Shaping a nanobody interface against a copper-binding protein

The target is a copper-binding protein from the bacterial family Alcaligenaceae, and the binder is a nanobody (VHH) of 121 residues.

Target sequence: MKHSGVKKWAARGAALILATAAAVAAAAPSKPVEGEVRRIDVAAGTITLKHGPIPELELPAITLVYQVRDAGLVADVKPGDKVRFSADRIDGQYTLISITR

Starting nanobody: QVQLQESGGGLVQPGGSLRLSCAASGRTISGLVASWFRQAPGKEREFVAVAENPDIDPFYADSVQGRFTVSRDDAKNTVYLQMNSLKPEDTAVYYCAIYDPSPSGSLSSYWGQGTQVTVSS

Residues are numbered sequentially along each chain, not by an antibody scheme. The site centres on the target loop from Glu58 to Ala61 and the strand that follows, from Ile62 to Val65. Nearby lie the target's Lys50, Pro53, Arg89, Gly92 and Tyr94. Every structure and outcome here comes from computer prediction, and none from laboratory measurement. Each candidate carries one or more nanobody replacements and is compared with the parent sequence, the best design up to that point.

Candidate 1. Y99D replaces a CDR3 tyrosine that packs against the target's Leu59, Pro60 and Ile62 and hydrogen-bonds to the backbone of its Glu58. The model expects binding to fall sharply, and the parent stays. No reliable pose emerges. Aspartate probably suits this spot poorly because it removes a ring from a hydrophobic patch and brings negative charge near target Glu58.

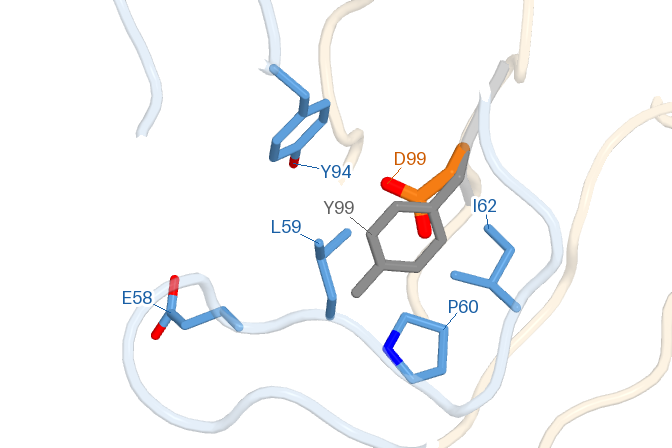
Y99D overlaid on the parent's pose near target Glu58, Leu59, Pro60 and Ile62, with the old side chain gray, the new one orange and target residues blue. Each close-up shows one of several predicted models, with close polar atoms joined by dashes; the discussion ignores those that don't recur across predictions.

Candidate 2. S35E changes a CDR1 serine that rests against target Pro60. All told, the variant is predicted to bind much more weakly, and it is set aside. The model cannot place it with confidence. A long, charged side chain plausibly finds neither room nor a polar partner against the proline ring.

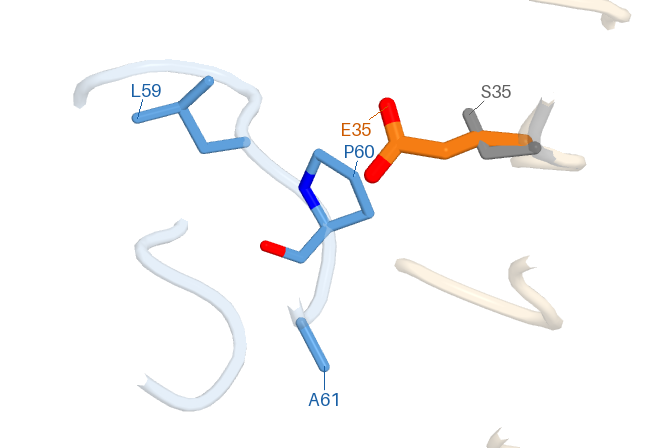
S35E overlaid on the parent's pose beside target Leu59, Pro60 and Ala61.

Candidate 3. E52V, F59L and S109K are made together. In CDR2, Glu52 contacts target Ile62 and hydrogen-bonds to the backbone of Thr63, while Phe59 lies against target Ala61. In CDR3, Ser109 grazes target Arg89 and Tyr94. This combination gives far looser predicted binding and is discarded. With no dependable pose, the cause is open, although lysine near the target's arginine could be repelled.

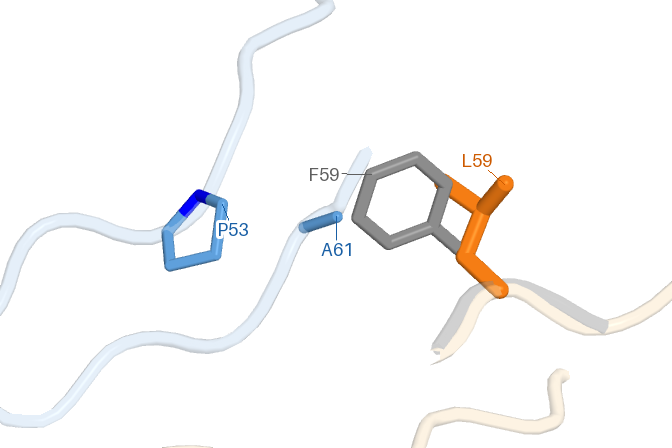
F59L overlaid on the parent's pose beside target Pro53 and Ala61.

Candidate 4. S35G, F59K and S109V alter the residues that meet target Pro60, Ala61 and, faintly, Arg89 and Tyr94. In the model, the set appears highly detrimental to binding, so the parent stands. The pose is again uncertain. Stripping the side chain from position 35 and exchanging a ring for a charge at 59 could both cost packing, but their effects cannot be separated.

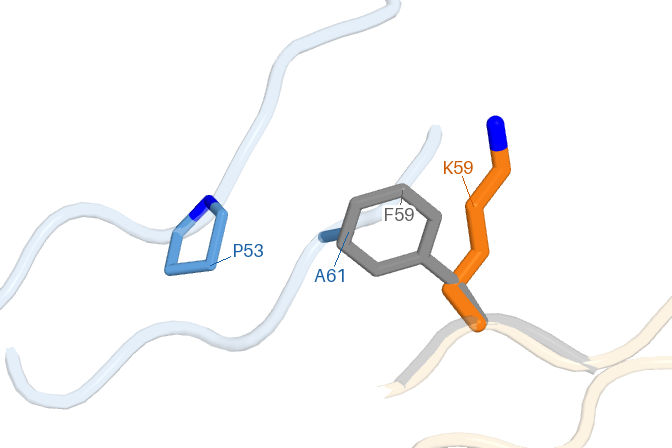
F59K overlaid on the parent's pose next to target Pro53 and Ala61.

Candidate 5. I56N replaces a CDR2 isoleucine that has no consistent contact with the target. Versus the parent, this variant is predicted to be the stronger binder, and it becomes the new parent. Asn56 lightly brushes target Lys50, Ile62 and Thr63. Such faint contacts do not fully explain the gain, though an amide may suit this partly polar edge better than a hydrocarbon.

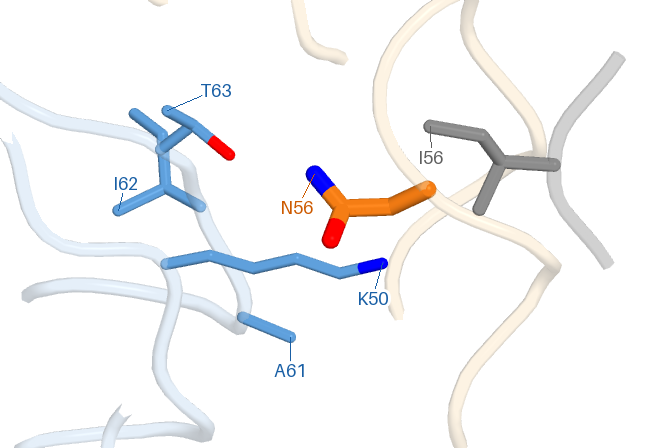
I56N near target Lys50, Ile62 and Thr63, with the parent overlaid on the variant's pose.

Candidate 6. S35T, G105S and L107I are combined. Ser35 sits against target Pro60; in CDR3, Gly105 skims target Val65 and Gln67, and Leu107 packs against target Leu64 and Tyr94. If these replacements were made, predicted binding would be severely compromised, so none is kept. The model settles on no trustworthy pose. Each change looks conservative, but added bulk or altered branching may disturb a close fit; which one matters is unknown.

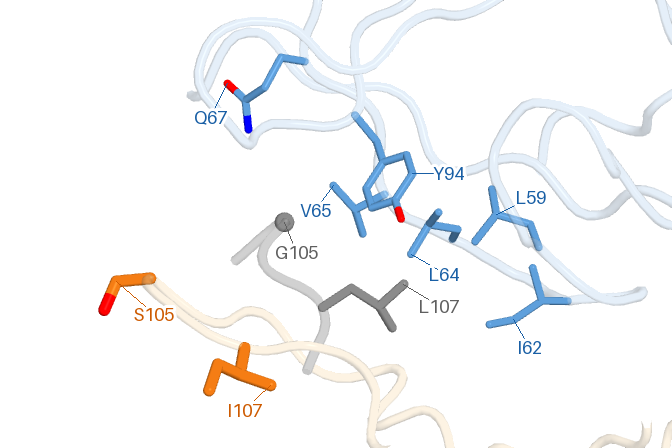
L107I and G105S overlaid on the parent's pose near target Leu64, Val65, Gln67 and Tyr94.

Candidate 7. F59L is now made alone, at a ring that in this parent covers target Pro53 and Ala61. The model expects binding to drop steeply, and Phe59 is retained. Leucine loses Pro53 and scarcely reaches Ala61; a hydrogen bond gained between the nanobody's Glu52 and the backbone of target Thr63 does not compensate. Hydrophobicity alone seems insufficient where a broad, flat ring can span both residues.

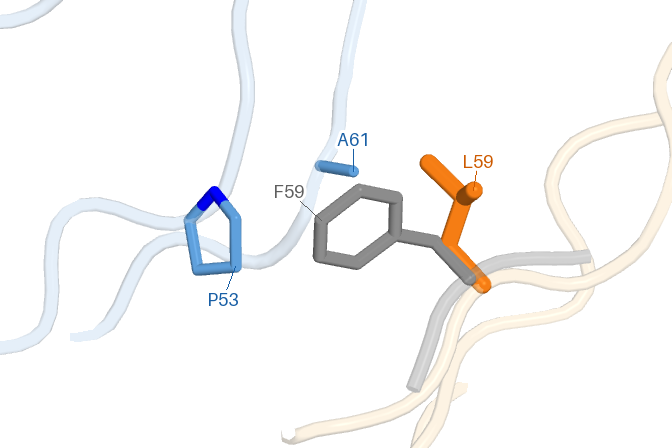
F59L beside target Pro53 and Ala61.

Candidate 8. L107G removes the CDR3 side chain that lies against target Leu64 and Tyr94. Overall, the variant is predicted to bind more strongly and takes over as parent. The Gly107 backbone hydrogen-bonds to target Arg89. Elsewhere, the nanobody's Tyr99 gains packing with target Leu59 and Ile62, and its Pro103 with target Val65. Leucine may have been propping the loop away from a better fit, despite its own contacts.

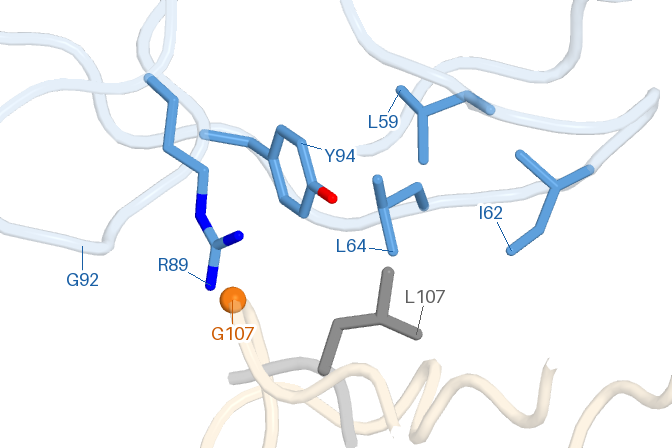
L107G among target Leu64, Arg89, Gly92 and Tyr94.

Candidate 9. G107V puts a branched side chain on the glycine whose backbone bonds to target Arg89. Here the computed binding is looser than the parent's, and glycine stays. Val107 makes no lasting target contact, and the nanobody's Ser106 loses its hydrogen bond to the backbone of target Val65. Valine probably restricts a loop shape that glycine permits.

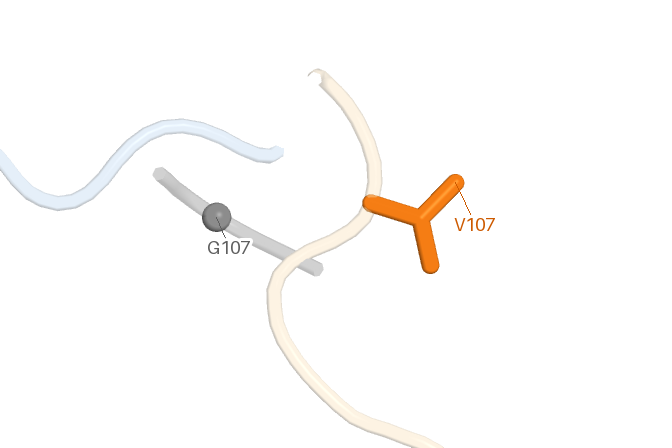
G107V with the parent overlaid on the variant's pose, and no target residue near enough to be drawn.

Candidate 10. Y99F removes the hydroxyl from the tyrosine that hydrogen-bonds to the backbone of target Glu58 and packs against Leu59, Pro60 and Ile62. The replacement appears beneficial to predicted binding and is carried forward. Phe99 keeps the packing but loses that hydrogen bond, and the bond from the nanobody's Ser106 to target Val65 also goes. The contacts do not account for the gain; perhaps burying the hydroxyl cost more than its bond repaid.

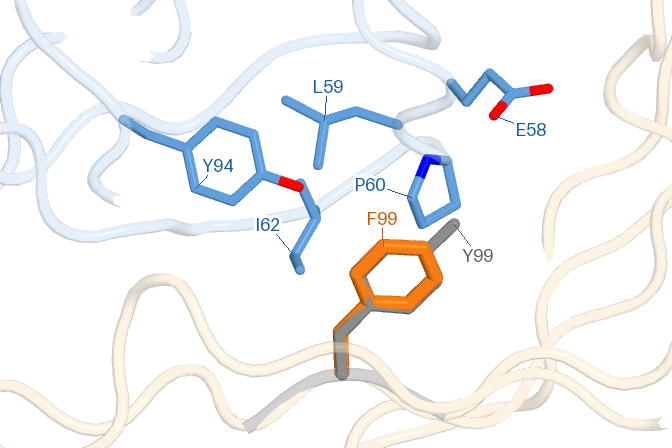
Y99F against target Glu58, Leu59, Pro60 and Ile62.

Candidate 11. V33L, P101I and G107L are introduced together. Val33 of CDR1 packs against target Ile62, Pro101 of CDR3 grazes target Thr63, Leu64 and Val65, and Gly107 just reaches target Tyr94. Against the parent, the model makes this much the weaker binder, and it is dropped. Leu33 and Ile101 both contact target Ile62, and Leu107 meets target Leu64 and Tyr94, but the pose shifts. The nanobody's Arg45, Asp55 and Phe99 lose packing with target Glu58, Thr63 and Leu59, respectively. The combined bulk may push the nanobody out of place.

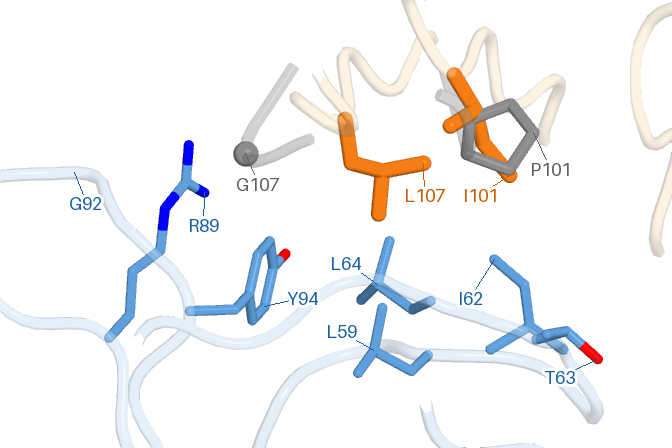
G107L and P101I near target Ile62, Thr63, Leu64 and Tyr94.

Candidate 12. S106Q lengthens a CDR3 serine that only skims target Leu64. With this replacement, predicted binding would be essentially untouched, so the parent is unchanged. Gln106 forms a hydrogen bond to target Gln93. An exposed bond of this kind may do little more than replace one with water.

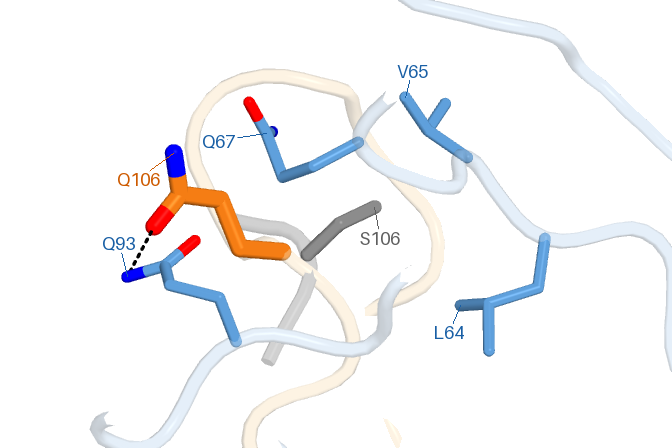
S106Q near target Leu64, Val65, Gln67 and Gln93.

Candidate 13. F59Y, G107I and S109Y change the ring over target Pro53 and Ala61, the glycine near target Tyr94 and the serine near target Arg89. The model expects binding to fall a long way, and all are rejected. Tyr59 keeps Pro53 but loses Ala61. Ile107 packs against target Leu64 and Tyr94, and Tyr109 contacts and hydrogen-bonds to Arg89. Meanwhile, framework Arg45 and Trp111 lose their packing with target Glu58. Bulk at 107 is a suspect, given candidates 8 and 9, but is not isolated here.

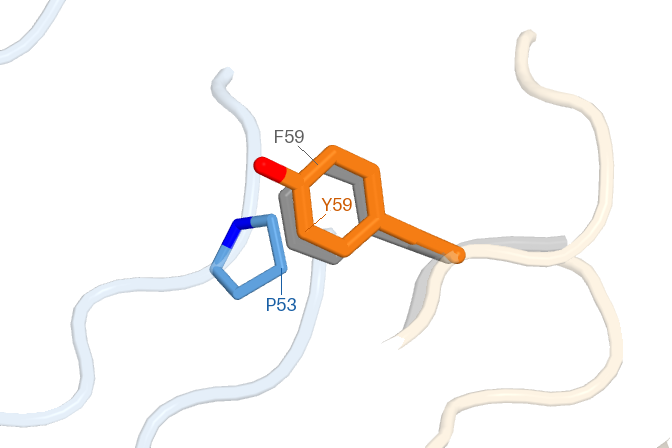
F59Y beside target Pro53, with the parent overlaid on the variant's pose.

Candidate 14. T28S, P58I and S109D are made together. Thr28 of CDR1 and Pro58 of CDR2 have no regular target contact, while Ser109 grazes target Arg89. Taken together, the variant is predicted to bind more strongly, and it becomes the parent. Ser28 and Ile58 still make no steady contact. Asp109 forms a salt bridge with target Arg89, and both packs against and hydrogen-bonds to target Tyr94. In CDR2, Asp55 trades packing on target Thr63 for a hydrogen bond through its own backbone, while Asn56 packs against target Ile62 and bonds to the Thr63 backbone. The charge pairing is an attractive explanation, but the other replacements may contribute.

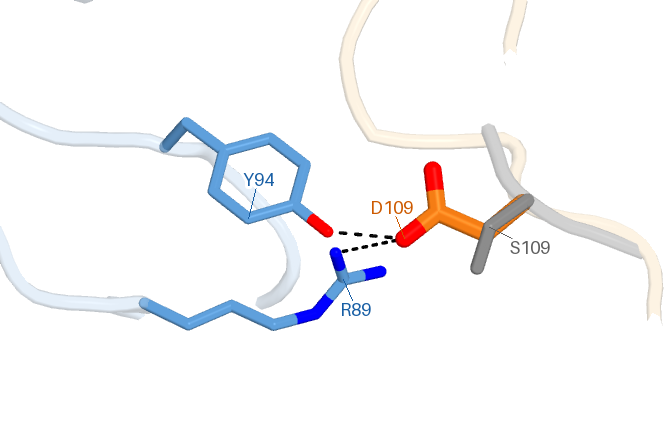
S109D beside target Arg89 and Tyr94.

Candidate 15. D109L substitutes a hydrocarbon of similar size for the aspartate that engages target Arg89 and Tyr94. Computed binding is far looser, and Asp109 remains. Leu109 leaves both partners and only brushes target Glu58. The nanobody's Arg45 and Ser106 lose packing with target Glu58 and Val65, and its Asn56 loses a hydrogen bond to target Thr63. This suggests that the carboxylate helps hold the wider interface in position.

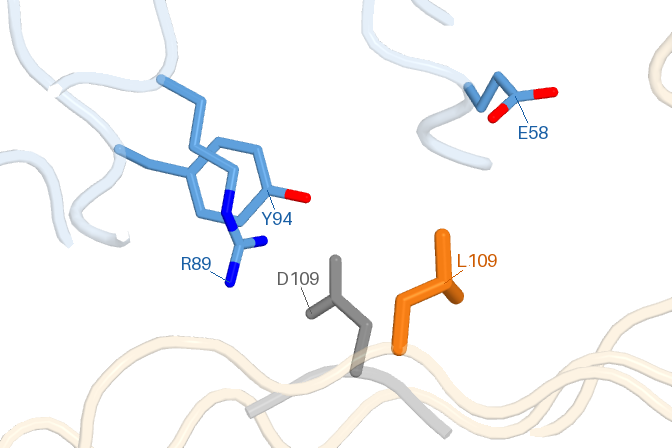
D109L with target Glu58, Arg89 and Tyr94.

Candidate 16. F99T exchanges the ring lying against target Leu59, Pro60 and Ile62 for a small polar side chain. The replacement appears strongly detrimental to predicted binding and is not adopted. The nanobody takes a different pose, with Thr99 against target Thr63. Like aspartate, threonine probably cannot cover the hydrophobic patch that tyrosine and phenylalanine fill.

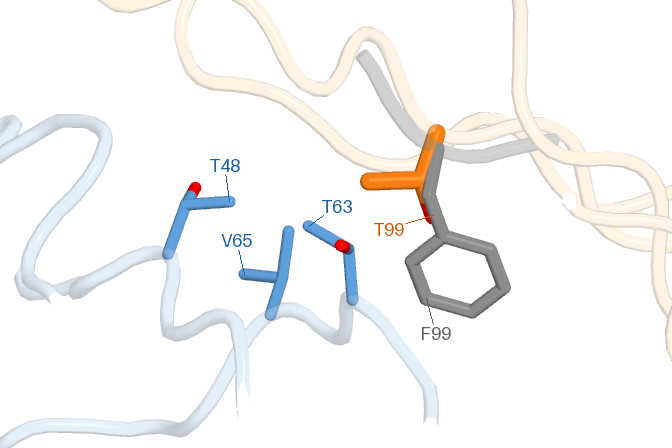
F99T near target Thr48, Thr63 and Val65, with the parent overlaid on the variant's pose.

The best design is candidate 14, which carries T28S, I56N, P58I, Y99F, L107G and S109D. It is predicted to bind far better than the starting nanobody, and its interface is modelled with confidence.

Final sequence: QVQLQESGGGLVQPGGSLRLSCAASGRSISGLVASWFRQAPGKEREFVAVAENPDNDIFYADSVQGRFTVSRDDAKNTVYLQMNSLKPEDTAVYYCAIFDPSPSGSGSDYWGQGTQVTVSS

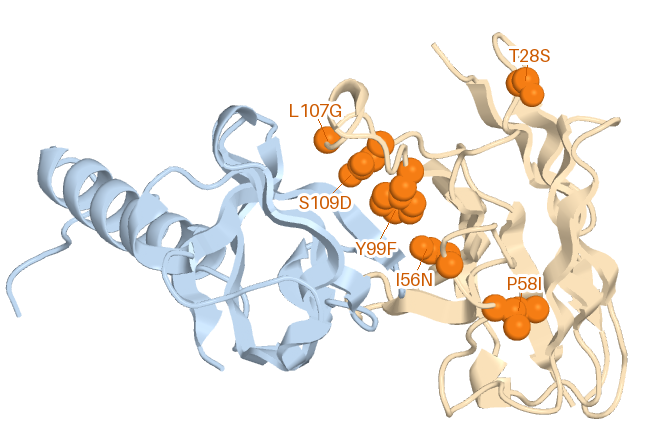
The whole final complex, with the target pale blue, the nanobody pale orange and the side chains that differ from the start shown as orange spheres.

For this target, the predictions favor a hydrophobic centre with matched polar groups around it. The target's Leu59, Pro60 and Ile62 call for an aromatic ring at nanobody position 99, preferably phenylalanine, and its Pro53 and Ala61 for phenylalanine at 59. Val33, Ser35, Phe37, Phe47 and Val50 of the nanobody complete this packing, and no candidate that alters Ser35 fares well.

At the edges, the predictions favor aspartate at 109 for target Arg89 and Tyr94, glycine at 107 so that the backbone can approach Arg89, and asparagine at 56 beside target Thr63. The final model also pairs the nanobody's Arg45 with target Glu58 and its Asp57 with target Lys50, though neither is varied here. The changes to avoid are a small polar residue at 99, loss of the ring at 59, a long charged side chain at 35, bulk at 107 and a hydrocarbon in place of Asp109.